# Designing a nanobody against a DUF4160 domain-containing protein

The target is a DUF4160 domain-containing protein: MPTIRGFEKKKGFRFFFTSHDRGEEPHIHAEGSGGIMKVLLKDLSVEYSRGLTYSEERKILEIVERNRGFFIEEWRKFFKEK

The starting nanobody, numbered sequentially along its chain: QVQLVESGGGLVQAGGSLRLSCTASGYGYIPVTMAWYRQAPGKERELVAAIRISKITNYADSVKGRFTISRDNTKNTVSLQMDSLKPEDTAVYYCNARTHYKKRGEEPDFWGQGTQVTVSS

Co-folded model of the target and the binder:
Amino acid sequence: MPTIRGFEKKKGFRFFFTSHDRGEEPHIHAEGSGGIMKVLLKDLSVEYSRGLTYSEERKILEIVERNRGFFIEEWRKFFKEK
Amino acid sequence: QVQLVESGGGLVQAGGSLRLSCTASGYGYIPVTMAWYRQAPGKERELVAAIRISKITNYADSVKGRFTISRDNTKNTVSLQMDSLKPEDTAVYYCNARTHYKKRGEEPDFWGQGTQVTVSS
């Protein structure tokens, strides 16, 4: 099983990345209501979204942007990147 | 597709105020950044103010302290409150929205048709 770096839930969404993400562009996975979204941290591009409403996608993007710097730092620490 | 509908332009005396409004519509599109640009006759289009989905703002130096940008993320509406207007603020004001959905092949930028603001001395 991959090692998971999960974060405290925010507004009912779980944010995480995993050891399988090594070498990829920094991003964050968000899940809630049985759906999942993958957001690139560079520019908030949505790489993948499934099973989420428009309102849920909007809320996730708001949270990711507000916490962008924190998620980037946590990505770098987890993967030991500069 | 994203459609931007602007309102609130017009003629006003120097020292007066106007409020511009713009709504971005288009199912499946979430604007990360919304902005107002302006273009005066014979000049290049310039950024006036921008606001991100997290509500972080950025202003051109020439409008700081006089203009206030705001957004309603539920409605995808961006507004520009313009106070202490000067003749130099006379321009066509354009709403801009930036979206980034790679799997849907979306364009990065969408623009409104513009609304005229004229400030008389």

All structures and binding effects here are computed rather than measured, and they may be mistaken.

## CDR2 and CDR3 at the helix and strand

Problem: With the starting nanobody as our template, the best design so far, what does R52I in CDR2 do?

Solution: It is predicted to be very harmful, and the template stays. Binder R52 packs against target E65, on a helix, and forms a salt bridge with it. Isoleucine is shorter and uncharged, and the model cannot place this design reliably, which suggests that the charge pair matters.

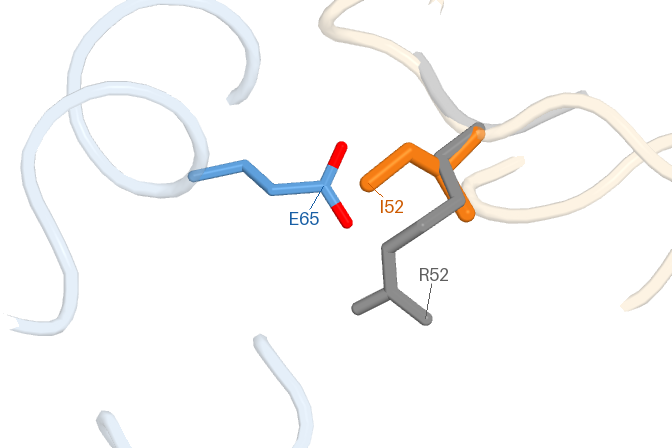
R52I near target E65, with the old side chain gray, the new one orange and target residues blue. The close-ups each come from a single predicted structure, whose polar contacts are dashed; some don't hold up in repeat predictions, and the text doesn't count them.

Problem: How does H100E in CDR3 fare?

Solution: It ranks lower and is dropped. Binder H100 makes a backbone-to-backbone hydrogen bond with V46 on a target strand. With glutamate, the binding position becomes uncertain. A negative charge may be unwelcome so near target D43.

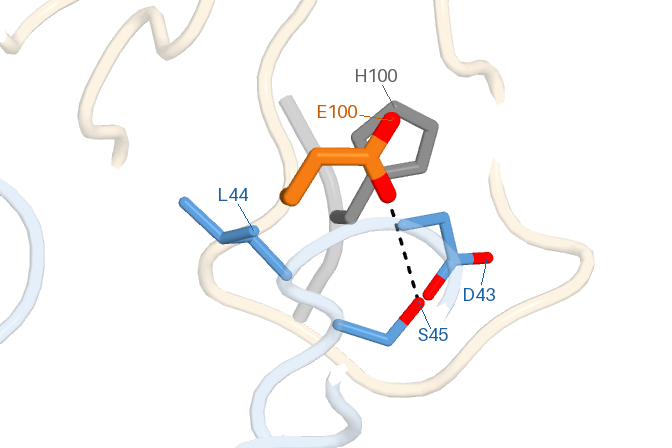
H100E with target D43, L44 and S45.

## Around target Y54 and E57

Problem: What follows from trimming one carbon in CDR1 with I30V?

Solution: The design is predicted to bind more tightly and becomes the template. Like isoleucine, valine rests against target Y54, E57, R58 and L61 on the helical face. Two backbone hydrogen bonds disappear, from binder Y29 to target Y54 and from binder I53 to target E65. The smaller side chain may fit more comfortably, but the contacts do not explain the gain.

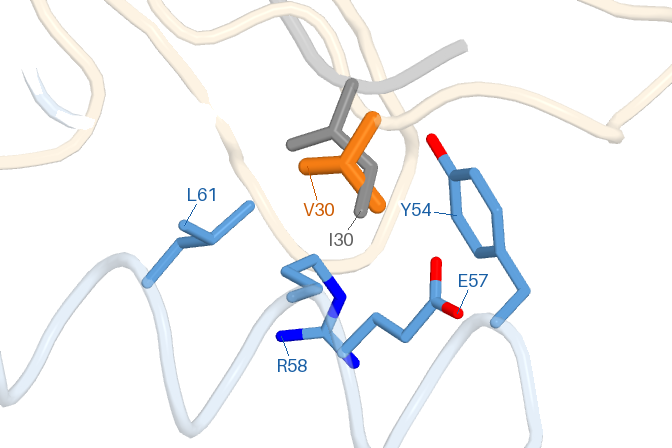
I30V among target Y54, E57, R58 and L61.

Problem: What about G28E+Y29W+I53T, spanning CDR1 and CDR2?

Solution: This design is much less likely to bind, by the model, and is set aside. Binder G28 and Y29 only graze target Y54, whereas binder I53 packs against target L61, E62 and E65. No dependable complex emerges after the change. Polar threonine may cover that patch poorly, though any of the three mutations could be responsible.

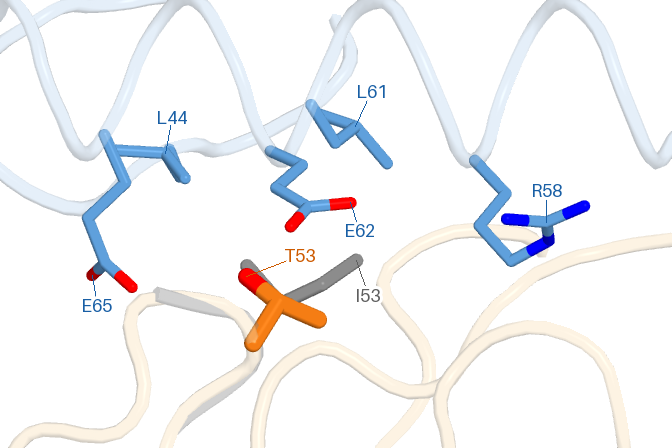
I53T near target R58, L61, E62 and E65.

Problem: How does CDR3 respond to Y101H+R104Q?

Solution: The pair is predicted to be harmful, so the template stands. At binder position 101, histidine keeps tyrosine's hydrogen bond to target E57 but loses its packing against target V46. Neutral Q104 gives up arginine's salt bridge to target E57 and finds no lasting partner. A new hydrogen bond from binder H100 to the backbone of target D43 apparently cannot compensate.

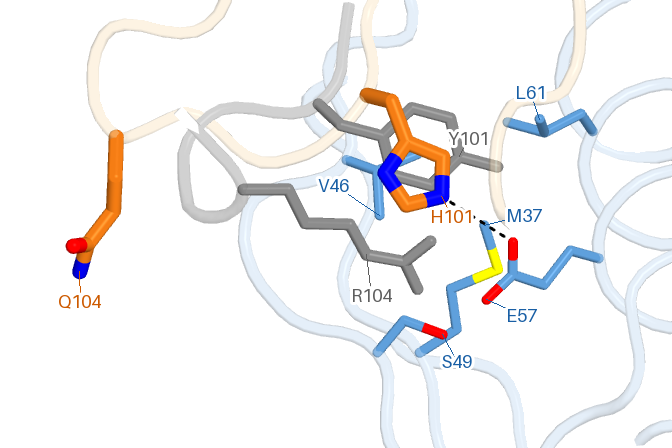
Y101H+R104Q around target M37, V46 and E57.

Problem: What happens when Y29F removes a hydroxyl from CDR1?

Solution: The design ranks far lower and is discarded. Binder Y29 only brushes target Y54, yet with phenylalanine the model finds no convincing arrangement of the two proteins. So faint a contact does not account for so large an effect.

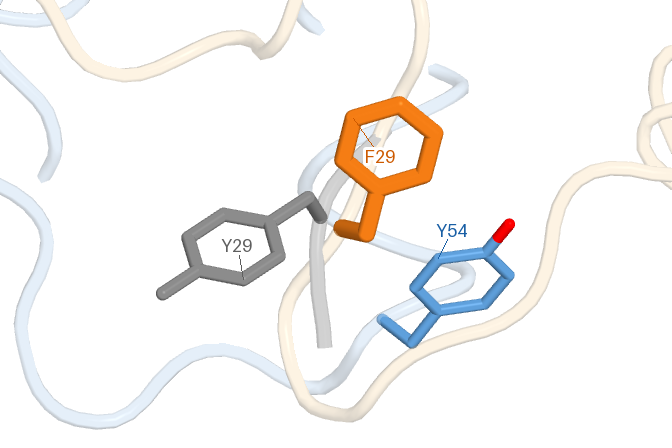
Y29F beside target Y54.

Problem: Where does Y29N+V30Y+S54H, in CDR1 and CDR2, leave the design?

Solution: It is predicted to bind much more weakly, and none of the mutations is kept. Binder Y29 hardly meets the target, but V30 sits against the helical face and S54 hydrogen bonds to target E65. The new design has no reliable placement. Rings at binder positions 30 and 54 could crowd these sites, although this combination cannot separate the causes.

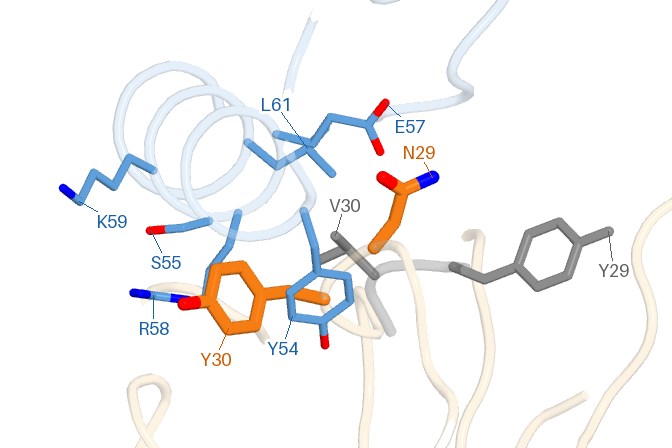
Y29N and V30Y near target Y54, E57, R58 and L61.

## The loops facing target E65, Y54 and V46

Problem: What does S54H in CDR2 do by itself?

Solution: It is predicted to be very harmful and is left out. Binder S54 packs against target E65 and hydrogen bonds to it through both backbone and side chain. Histidine leaves the complex uncertain, perhaps because its ring is too bulky here. This mutation alone could explain the previous result.

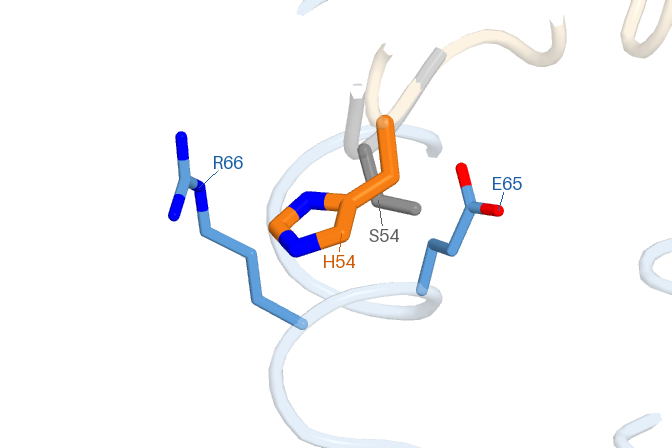
S54H beside target E65 and R66.

Problem: How does Y27L in CDR1 compare with the template?

Solution: It ranks far lower, and Y27 stays. That binder tyrosine packs against target Y54, and with leucine the model settles on no trustworthy complex. The contact between aromatic rings may matter in this template.

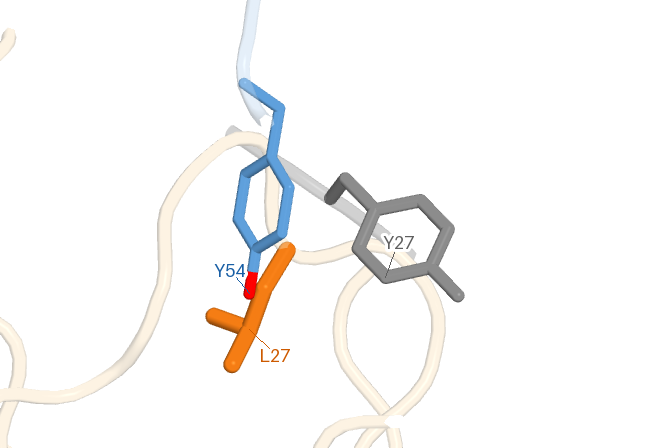
Y27L next to target Y54.

Problem: What is the effect of Y101Q in CDR3?

Solution: By the model, the design is much less likely to bind, so it is dropped. Binder Y101 packs against target V46 while hydrogen bonding to target E57. Glutamine can form hydrogen bonds but lacks a ring, and its design cannot be placed with confidence. Together with the histidine design, this suggests that tyrosine's broad surface matters alongside its hydroxyl.

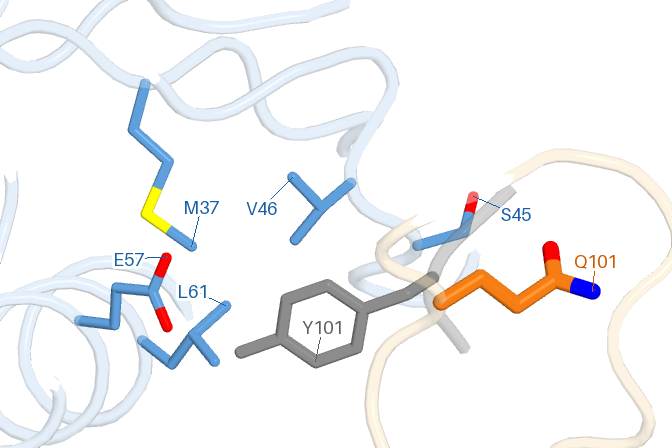
Y101Q among target M37, V46, E57 and L61.

Problem: How do the CDR1 and CDR2 mutations V30L+S54A fare together?

Solution: They are predicted to be very harmful, and the template is unchanged. Leucine puts a longer, differently branched side chain where binder V30 meets target Y54, E57, R58 and L61. Alanine removes the hydroxyl that binder S54 offers target E65. The complex becomes uncertain, and this design alone cannot show which mutation is responsible.

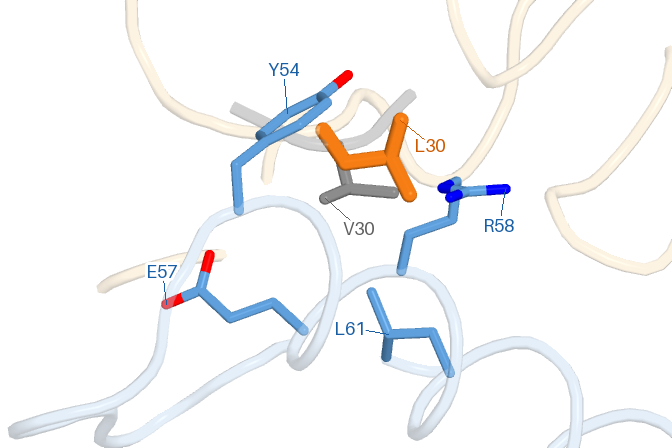
V30L among target Y54, E57, R58 and L61.

Problem: And Y29I+S54N, in the same two loops?

Solution: This design ranks far lower and is not kept. Isoleucine replaces the binder tyrosine that skims target Y54, and asparagine enlarges the binder residue that meets target E65. No reliable binding position results. Crowding at binder position 54 would agree with S54H, but the mutation at 29 may also contribute.

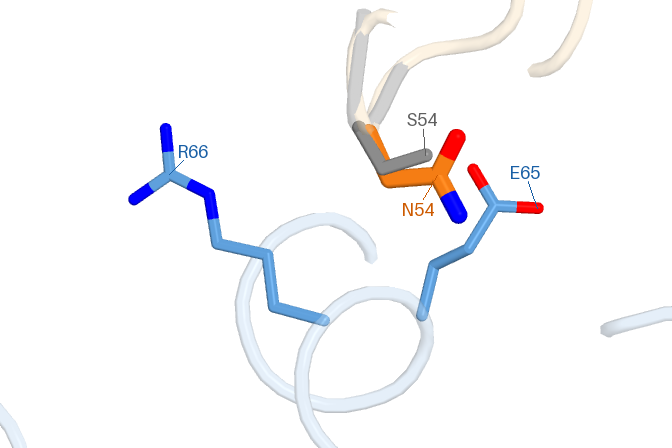
S54N near target E65 and R66.

## The CDR1 rim and the strand edge

Problem: What comes of G28K+H100N, in CDR1 and CDR3?

Solution: The pair is predicted to be helpful and enters the template. Binder K28, like glycine, scarcely reaches target Y54. Binder N100 keeps histidine's packing against target S45 and its backbone pairing with V46, and adds a hydrogen bond to the backbone of target D43. Binder K102 also gains packing against target E47. A neutral amide plausibly suits this spot better than glutamate, though neither mutation is tested alone.

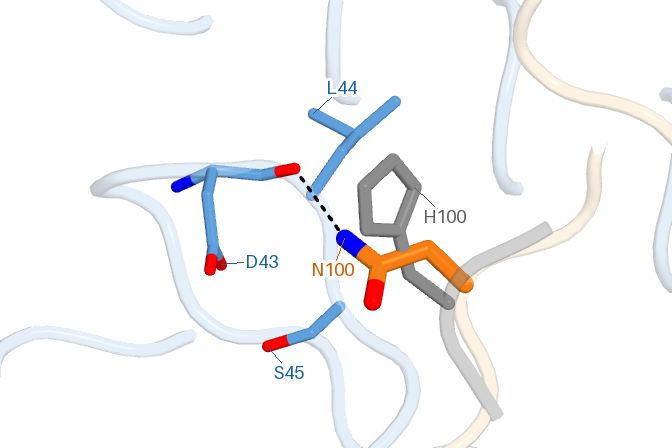
H100N with target D43, L44 and S45.

Problem: What does Y27L in CDR1 do on this template?

Solution: It is predicted to bind more tightly and is carried forward. Leucine only grazes target Y54, where tyrosine packed against it. Elsewhere, binder K55 no longer lies close to target R66, which may relieve repulsion between positive charges. The same mutation ranked far lower before G28K+H100N, so its effect seems to depend on context, and the aromatic contact is not always needed.

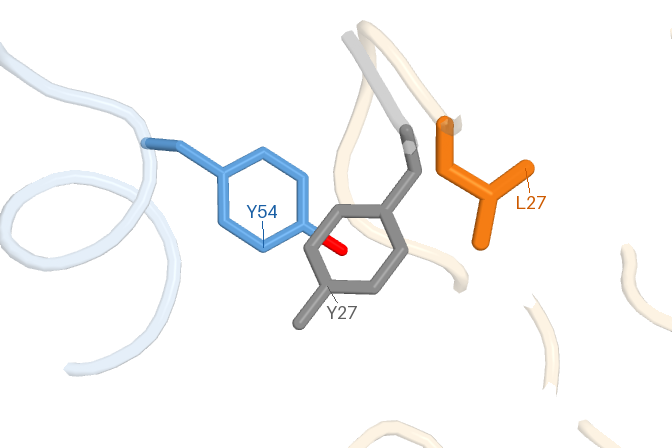
Y27L beside target Y54.

## Around target E47 and E65

Problem: How does K102R in CDR3 compare?

Solution: It is predicted to be harmless, ranking about level, and the template keeps lysine. Both residues pack against target L40 and S45 and pair with the backbone of target V46. With the same charge and contacts, little difference is expected.

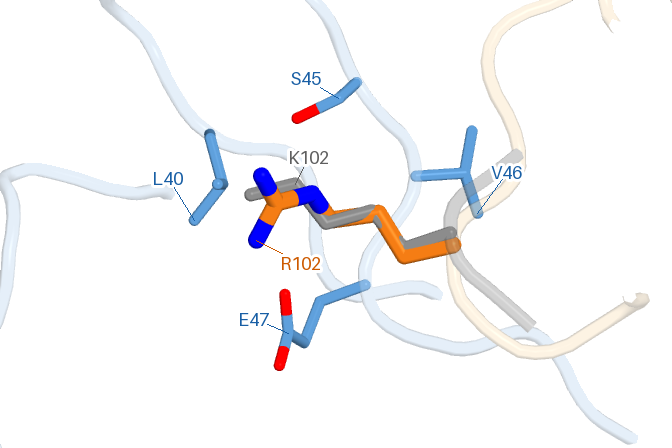
K102R with target L40, S45, V46 and E47.

Problem: What happens with Y29S+S54A+K102R, one mutation in each CDR?

Solution: The design ranks higher and becomes the template. Binder S29 stays in marginal contact with target Y54. Binder A54 loses serine's side-chain hydrogen bond to target E65 but keeps the backbone bond and packing. Binder R102 retains its pairing with target V46, while trading L40 and S45 for packing and a salt bridge with target E47.

Elsewhere in the binder, I53 regains its backbone hydrogen bond to target E65, I56 packs against E65, and Y101 packs against target E57. Binder N100 loses its bond to target D43. No single mutation can take the credit, but alanine is evidently tolerated here, which casts suspicion on leucine in V30L+S54A.

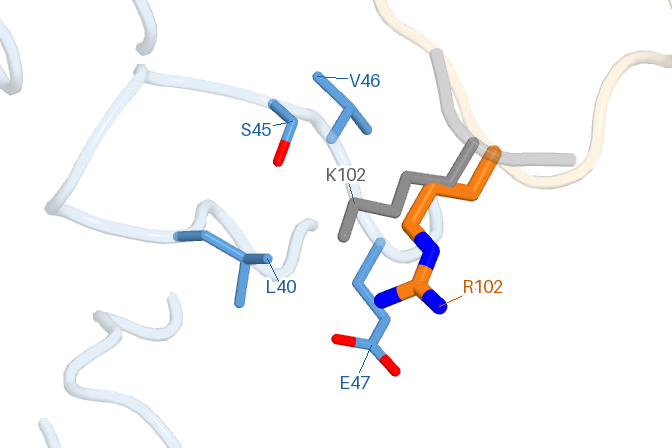
K102R among target L40, S45, V46 and E47.

Problem: What does R52K, which keeps the charge in CDR2, do?

Solution: It is predicted to bind more weakly, so arginine stays. Binder K52 still packs against target E65 but loses the salt bridge. Together with R52I, this suggests that the site needs arginine's reach and forked head as well as its charge.

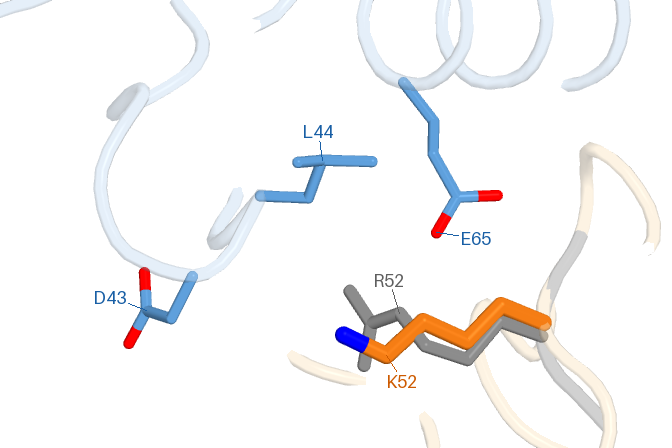
R52K with target D43, L44 and E65.

## The whole interface

The best design carries Y27L+G28K+Y29S+I30V+S54A+H100N+K102R. It ranks far higher than the start, and its interface is predicted with confidence.

Its sequence: QVQLVESGGGLVQAGGSLRLSCTASGLKSVPVTMAWYRQAPGKERELVAAIRIAKITNYADSVKGRFTISRDNTKNTVSLQMDSLKPEDTAVYYCNARTNYRKRGEEPDFWGQGTQVTVSS

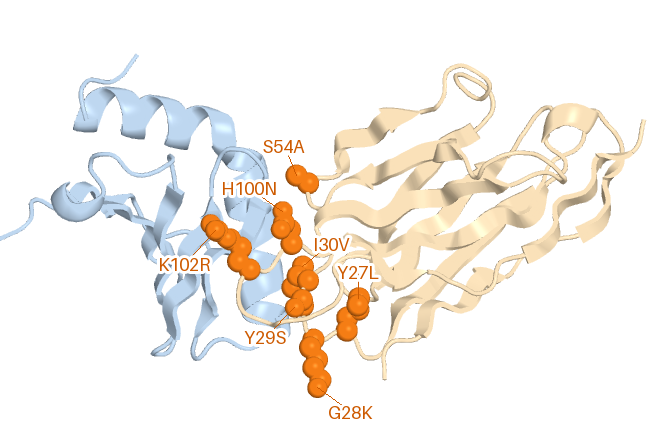
The final complex, with the target pale blue, the binder pale orange and side chains that differ from the start as orange spheres.

On the target's helical face, the predictions favor a compact valine at binder position 30 against target Y54, E57, R58 and L61, with hydrophobic I53 covering target L61 and its neighbors. Around target E65, they favor arginine at binder position 52 and a small residue, serine or alanine, at 54.

Along the target's strand, they favor backbone pairing with V46 from binder positions 100 and 102, with neutral asparagine at 100 and a positive side chain at 102, where arginine can reach target E47. Binder Y101 links strand and helix, and binder R104 supplies a salt bridge to target E57.

The predictions argue against replacing binder R52 or Y101, placing an acid at 100, or adding a ring at 54. Designs with leucine or tyrosine at 30 also rank far lower, though always with other mutations present. Binder positions 27 to 29 make little contact in the best design, yet changes there can shift the prediction sharply, so each is best judged on the template that will carry it.